# Side-chain substitutions in an antibody Fv against a Clavibacter MarR regulator

The target was a MarR family transcriptional regulator from Clavibacter, possibly a single domain of it, and the binder was an antibody Fv. All structures and binding effects described here were predicted by a model, and none is an experimental finding.

Target sequence: MSERSQDLLRSHAGALLPAVTRVVVSMYRPHLVPYGLTHPQFLVLLVLELCQPRAVTQIGRSLALTPATLTPMLQRLEALGYISRSRGVPDGRRLAVSLTSTGSALLPDLKQIREHVDQLIGLSPDQRQLLEVAAAGRGNGLQDSTGR

Starting design: VH: EVQLQESGPSLVKPSQTLSLTCSVTGDSNPGQAWSWIRKFPGNKLEYMGYINGQEETYYHPSLKSRISITRDTSKNQYYLQLNSVTTEDTATYYCARYGLDYWGQGTSVTVSS VL: DIVLTQSPATLSVTPGDSVSLSCRASQSVYNFLHWYQQKSHESPRLLIKYANKLMSGIPSRFSGSGSGTDFTLSINSVETEDFGMYFCQQSYLMPFTFGGGTKLEIK

The two are predicted to dock like this:
Amino acid sequence: MSERSQDLLRSHAGALLPAVTRVVVSMYRPHLVPYGLTHPQFLVLLVLELCQPRAVTQIGRSLALTPATLTPMLQRLEALGYISRSRGVPDGRRLAVSLTSTGSALLPDLKQIREHVDQLIGLSPDQRQLLEVAAAGRGNGLQDSTGR
Amino acid sequence: EVQLQESGPSLVKPSQTLSLTCSVTGDSNPGQAWSWIRKFPGNKLEYMGYINGQEETYYHPSLKSRISITRDTSKNQYYLQLNSVTTEDTATYYCARYGLDYWGQGTSVTVSS
Amino acid sequence: DIVLTQSPATLSVTPGDSVSLSCRASQSVYNFLHWYQQKSHESPRLLIKYANKLMSGIPSRFSGSGSGTDFTLSINSVETEDFGMYFCQQSYLMPFTFGGGTKLEIK
């Protein structure tokens, strides 16, 4: 049969969830490209709007990303003029990340994009809760393994 | 305050290249995207395209073979080039911030032999 | 391309009247619909963004409503400075497109 039949054989969780993620990210892309943003960079800006300044590790925990993955994203956001990174005055070991005035000026448009894509995905409350439970189960398992 | 001003020739001959400059003051954000729009006689507006902070461009499909949008970040200037113009390209040309919240005054361009 | 159809083409009113201008999209643009005013020899001025969000500095007599394919710009108690052209514009899909305009003129 066709190559499409072989693609259907990949309809297991390990293939399905990344495919769904790629589809969701593709819904953002047309709206983010004019700002020079990738989807993860867009999420960084939304996290900072909720609470700033934030340490890189705090941003990483919010987005389930390591500092090593985050650092290049933050460098690009800083080059675009959307964020600044500074060391704390009494303790220079931690970089604090904040929105610039330029980055803050984007937030009304970025929140419209988020709201729109959320509506396109259209998760019911039950579906959203199932995904949240699955994500929390992974976090709980990791926490248990380190607690001893 | 953000201010935009278009400059360039007001008369261009058919088959030549139209070149316009948008000069921006009051917004030096390197990540900002900028747009070109034109208004034909009869009040019909057409979105022509944009260039973003990473110099990625979008062009209206009907113009894609003839249009080029570029930028010079050090001068905070944005450029429109439209090749092989015809009388149908006669319009008032505007530059605007991508969100179309700030517009230049517009420059009237006539394509005539 | 998404076609935006504005009606009426011309609206003649007396200052103090309240008016509504219509914009219909050929397909859903969700809330990615914006309203502009353009007076003679001036550039367009953004009044309403995302269907109903009034821009800073725009008088509160202007309001917007609608979603999907049907949108309305309302002016409560028209003032003499409000006469001119009004355009809708969608930003849901490229290319961005504009309506043909409604001319608001004195009766």

Residues are numbered sequentially along each chain, without an antibody numbering scheme, and binder residues carry the prefix VH or VL.

In the starting design, VH sat against two target loops and their adjoining helices. At one, VH Y50, N52 and Y98 surrounded target P34, with VH N52 hydrogen-bonding to the backbone of target V33, VH Y98 also meeting target Y35, and VH Q54 resting on target G36. At the other, the backbone of VH G31 hydrogen-bonded to the backbone of target L80 and to target Y82. Nearby, VH N29 touched target T102.

VL lay along a helical surface, where VL Y30, F32 and Y92 together covered target H31, H116 and L120. VL K49 formed a salt bridge with target D109, while VL Y50 and N31 hydrogen-bonded to target D109 and Q112, respectively. This design was the first baseline, the standard against which a variant was judged.

## VH G31L

Predicted affinity fell sharply after VH G31L. The glycine had made two backbone hydrogen bonds, to target L80 and Y82, whereas the leucine variant could not be placed reliably. So close a backbone approach probably left little room for a side chain.

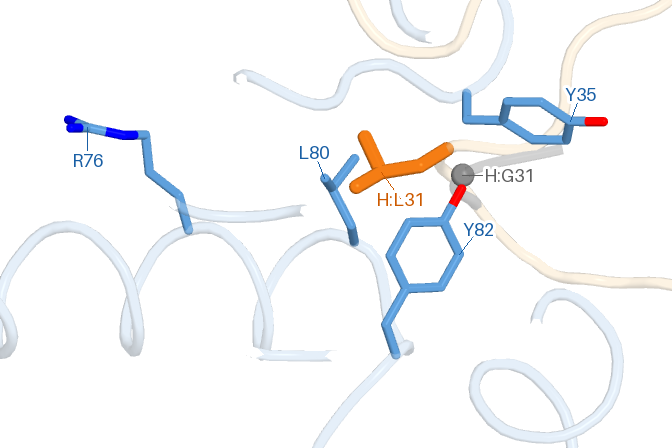
VH G31L overlaid on the baseline pose near target Y35, R76, L80 and Y82, with the old side chain gray, the new one orange and target residues blue. Here and below, any dashes link polar atoms that lie close in one sampled model; the text follows the consensus of the predictions, so the two can differ.

## VH N52W and VL Y30H

Per the model, VH N52W with VL Y30H severely impaired recognition. The asparagine had bonded to the backbone of target V33, and the tyrosine had covered target H116 and L120. No dependable complex emerged. Tryptophan may have crowded the loop, or histidine offered too little hydrophobic surface, but the effects could not be separated.

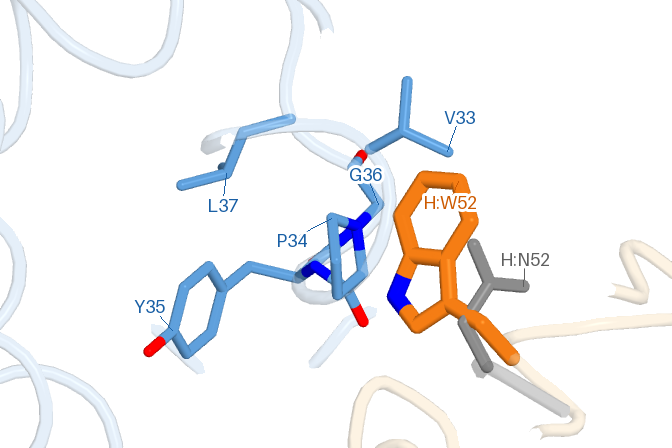
VH N52W overlaid on the baseline pose beside target V33 through L37.

## VL Y50S

By the model's reckoning, VL Y50S bound far more weakly than the baseline. The tyrosine had hydrogen-bonded to target D109 while lying against target Q112. The variant's orientation was uncertain, but serine was probably too short for either role.

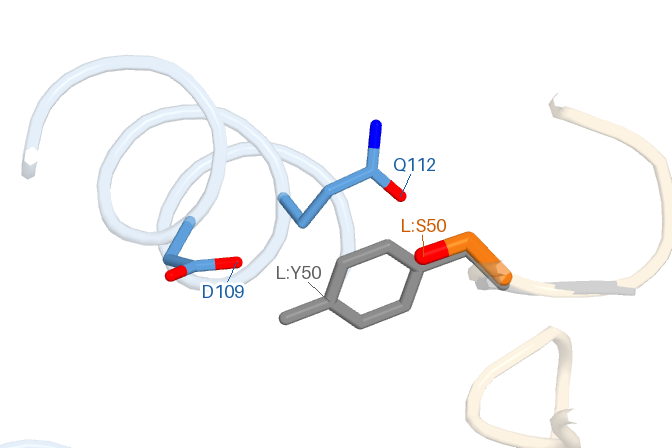
VL Y50S overlaid on the baseline pose with target D109 and Q112.

## VL Y50T

The computed verdict on VL Y50T was a greatly impaired binder, again without a trustworthy pose. Threonine's extra methyl group brought no rescue. The two substitutions suggested that a hydroxyl was insufficient without the ring that carried it to target D109 and covered target Q112.

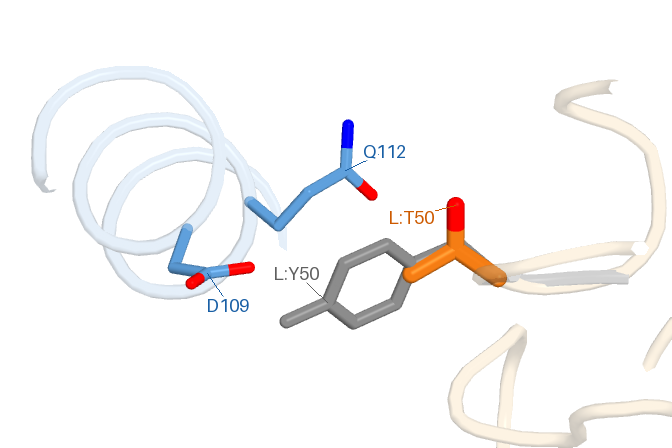
VL Y50T overlaid on the baseline pose with target D109 and Q112.

## VH Y50L and VL K49E

Introducing VH Y50L with VL K49E brought a large predicted loss of binding and left the complex ill defined. The first removed a ring from target P34, and the second reversed the charge facing target D109. Lost aromatic packing and repulsion between carboxylates were both plausible causes.

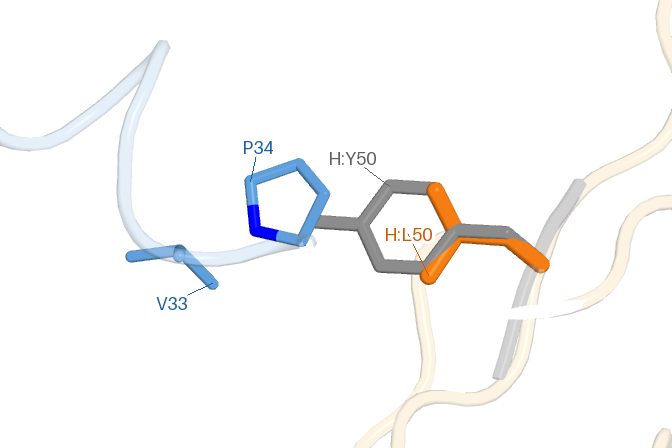
VH Y50L overlaid on the baseline pose near target V33 and P34.

## VH G31D

Modelled affinity after VH G31D was much reduced, and no convincing arrangement replaced the one held by glycine's bonds to target L80 and Y82. Since an acidic side chain fared poorly, like a hydrophobic one, the constraint was probably space or backbone conformation.

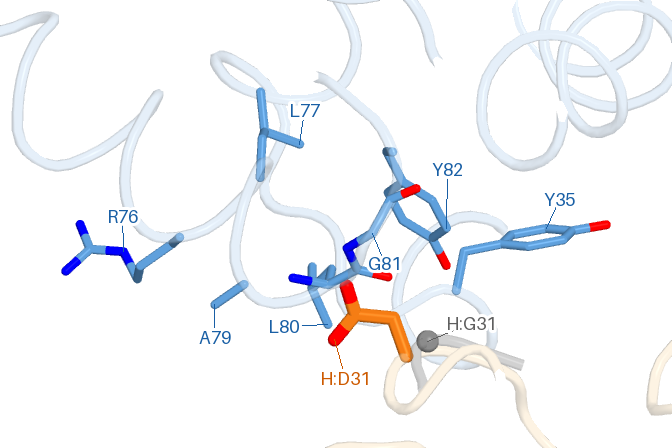
VH G31D overlaid on the baseline pose among target residues including R76, L80 and Y82.

## VH N29Q and VH N52W

The model indicated that VH N29Q with VH N52W badly damaged recognition. The asparagines had contacted target T102 and target V33 and P34, respectively, and their replacements could not be located with confidence. Tryptophan was now common to two poor variants, making its bulk suspect, although it had not been tested alone.

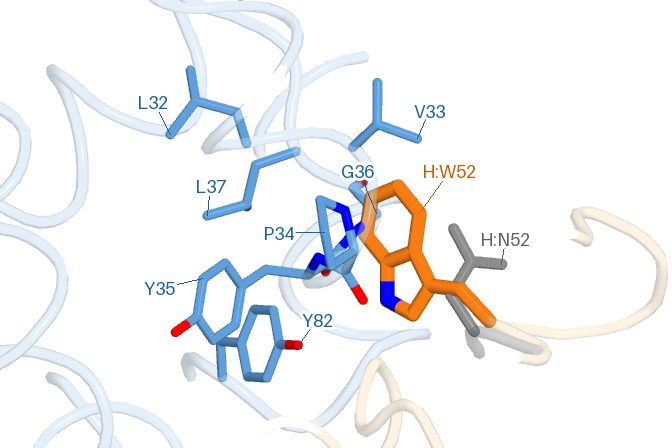
VH N52W overlaid on the baseline pose near target L32 through L37 and Y82.

## VH Q54I and VL N31S

The variant carrying VH Q54I and VL N31S was predicted to bind more strongly than the baseline. VH Q54 had rested on target G36, whereas isoleucine only grazed target R76 and L80. VL S31 kept a faint contact with target Q112 in place of a hydrogen bond. These sparser contacts did not explain the gain, and neither substitution could be credited alone. Both entered the new baseline.

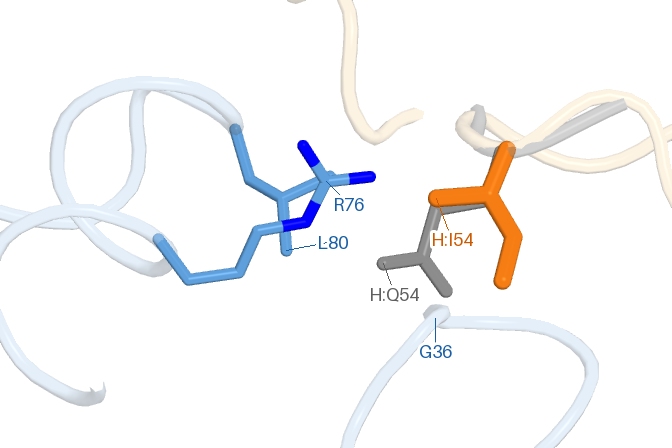
VH Q54I with target G36, R76 and L80.

## VL Y30E and VL Y50L

For VL Y30E with VL Y50L, the model's verdict was a much poorer binder, with no settled placement. Glutamate put a charge where a ring had covered target H116 and L120, and leucine could not reproduce the hydrogen bond to target D109. Either change might have sufficed.

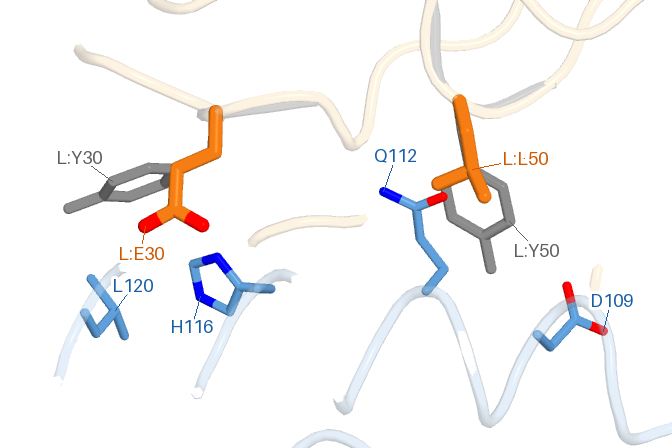
VL Y30E and Y50L overlaid on the baseline pose with target D109, Q112, H116 and L120.

## VH G31Y and VH I54E

When VH G31Y and VH I54E were introduced, predicted binding deteriorated greatly and the pose became unreliable. Tyrosine probably obstructed the backbone approach to target L80 and Y82, consistent with the earlier glycine replacements. The effect of glutamate, where isoleucine had brushed target R76 and L80, remained unresolved.

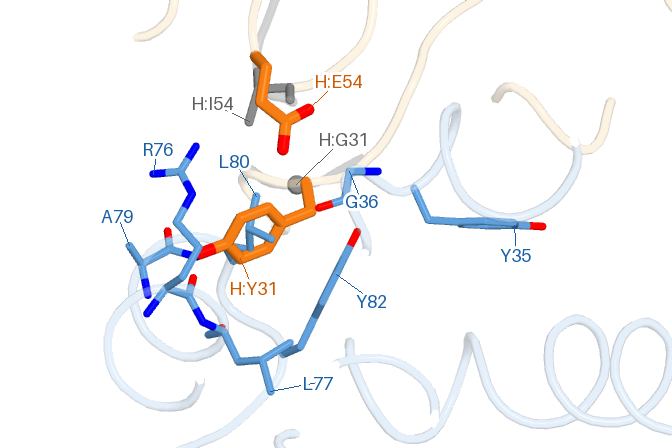
VH G31Y and I54E overlaid on the baseline pose near target G36, R76, L80 and Y82.

## VL K53T

Computed affinity dropped steeply after VL K53T. In the baseline, this lysine hydrogen-bonded to target Q112. The variant gave no credible complex, and threonine presumably lacked the reach to preserve that bond.

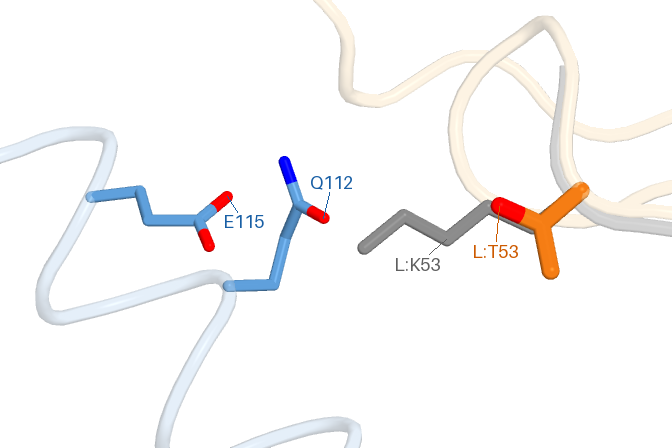
VL K53T overlaid on the baseline pose with target Q112 and E115.

## VH P30T and VH A33K

According to the model, VH P30T with VH A33K impaired recognition. Threonine lost proline's contact with target L80. Lysine, replacing an alanine that scarcely reached target P34, bonded to that residue's backbone and lay against target P34 and Y35. VH I54 also settled onto target A79 and L80, and VH E56 gained a salt bridge with target R76.

However, the hydrogen bonds from VH G31 to target L80 and Y82 disappeared, as did that from VH N52 to target V33. The added contacts apparently could not compensate.

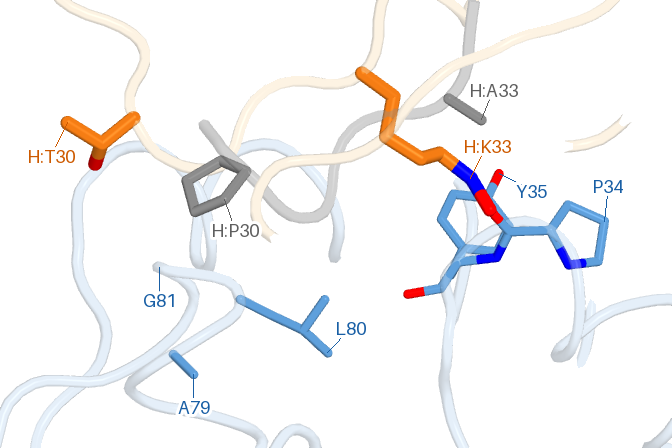
VH A33K and P30T with target P34, Y35, A79, L80 and G81.

## VL F96L

By the model's estimate, VL F96L was a stronger binder than the baseline. Neither phenylalanine nor leucine made a persistent target contact, but VH I54 now met target G36. An indirect adjustment, perhaps in how VL and VH fitted together, was possible, though the contacts did not establish a cause. The substitution was carried forward.

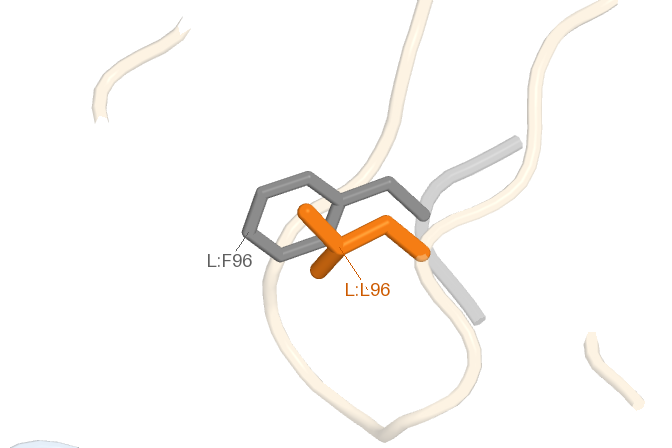
VL F96L, with no target residue near enough to be drawn.

## VH Y50K

The predicted verdict on VH Y50K was a severely impaired binder. Tyrosine had lain against target P34, whereas lysine found no stable partner. The Fv shifted, losing the hydrogen bonds of VH G31 and N52. Aromatic rings pack well against proline, and this one probably helped hold the neighbouring bonds in register.

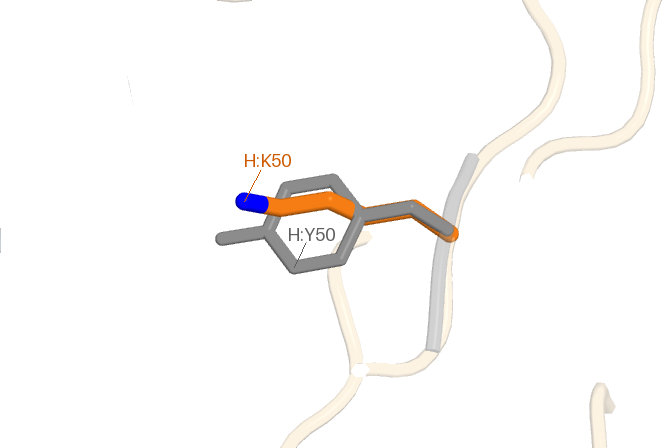
VH Y50K, with the earlier binder overlaid on the variant's pose and no target residue near enough to be drawn.

## VH A33S

With VH A33S introduced, predicted binding improved. Alanine's marginal contact became a hydrogen bond to the backbone of target P34, while VH N29 gained contact with target G81 and VH N52 with target G36. Lysine had reached the same backbone in the earlier double variant, but this time the surrounding hydrogen bonds survived, probably because serine fitted the available space. It joined the baseline.

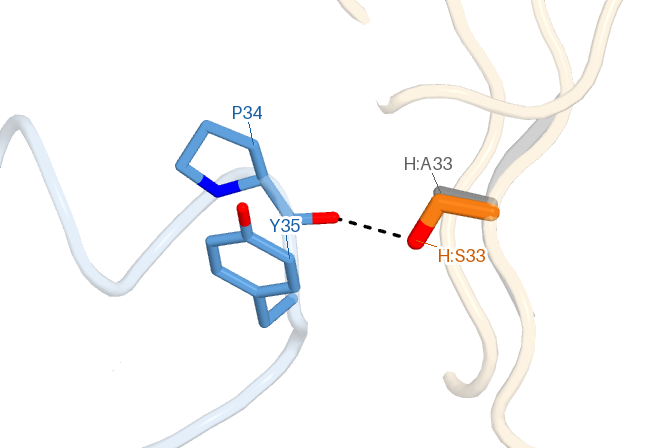
VH A33S with target P34 and Y35.

## VH Y98I and VL Y30G

Expected affinity was reduced after VH Y98I with VL Y30G. Isoleucine retained contact with target P34 and Y35, but glycine gave up the packing against target H116 and L120. VL F32 picked up target I113, and VH I54 left target G36. The missing VL ring offered the simplest explanation, although a cost from isoleucine could not be excluded.

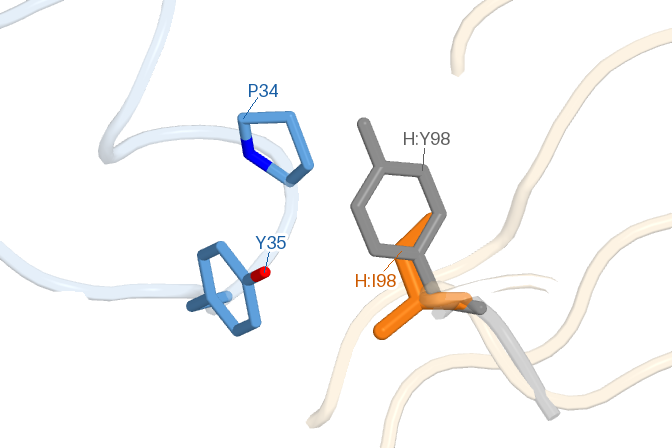
VH Y98I with target P34 and Y35.

## VH Y98K

The model rated VH Y98K a far weaker binder than the baseline. Lysine exchanged tyrosine's packing against target P34 and Y35 for a hydrogen bond to the proline's backbone. VH N29, P30 and N52 also lost their packing against target G81, L80 and G36, respectively. One polar bond seemed a poor substitute for broad nonpolar contact here.

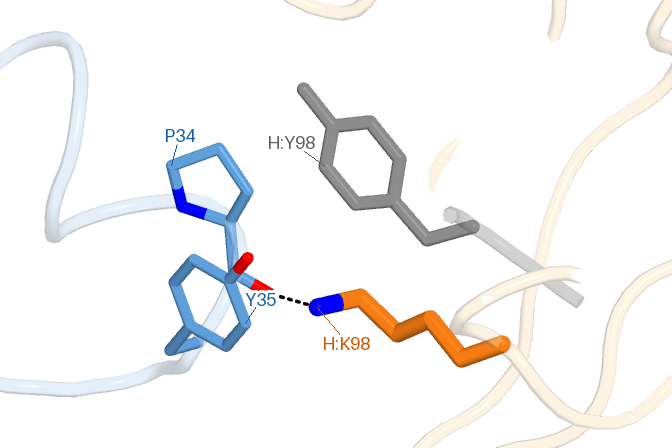
VH Y98K with target P34 and Y35.

## The final design

The best design combined VH A33S and Q54I with VL N31S and F96L. It was predicted to bind far better than the starting design, and its interface was modelled with confidence.

Final sequence: VH: EVQLQESGPSLVKPSQTLSLTCSVTGDSNPGQSWSWIRKFPGNKLEYMGYINGIEETYYHPSLKSRISITRDTSKNQYYLQLNSVTTEDTATYYCARYGLDYWGQGTSVTVSS VL: DIVLTQSPATLSVTPGDSVSLSCRASQSVYSFLHWYQQKSHESPRLLIKYANKLMSGIPSRFSGSGSGTDFTLSINSVETEDFGMYFCQQSYLMPLTFGGGTKLEIK

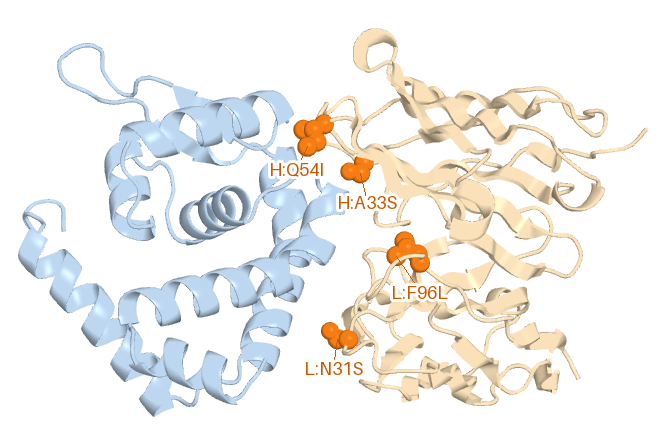
The whole final complex, with the target pale blue, the binder pale orange and side chains that differ from the start as orange spheres.

## What the target wanted from a binder

At the target loops, the predictions favored a close fit with hydrogen bonds to the backbone. That meant glycine at VH 31 against target L80 and Y82, and a small hydrogen-bond donor, serine, at VH 33 beside target P34. Asparagine at VH 52 supplied the bond to target V33, and tyrosines at VH 50 and 98 provided the preferred packing around target P34.

On the helical surface, they favored tyrosine at VL 50 and lysine at VL 53, long side chains able to reach the region of target D109 and Q112. The best design also kept VL K49 opposite target D109 and the rings of VL Y30, F32 and Y92 over target H31, H116 and L120, though none of these was tested alone. Leucine at VL 96, and VH I54 paired with VL S31, were favored for less evident reasons.

The predictions argued against adding a side chain at VH 31, shortening VL 50 or 53, and replacing either VH tyrosine at target P34 with lysine. Less directly, they discouraged bulk at VH 52 and loss of tyrosine at VL 30. New contacts were not worth gaining at the expense of the hydrogen bonds made by VH G31 and N52.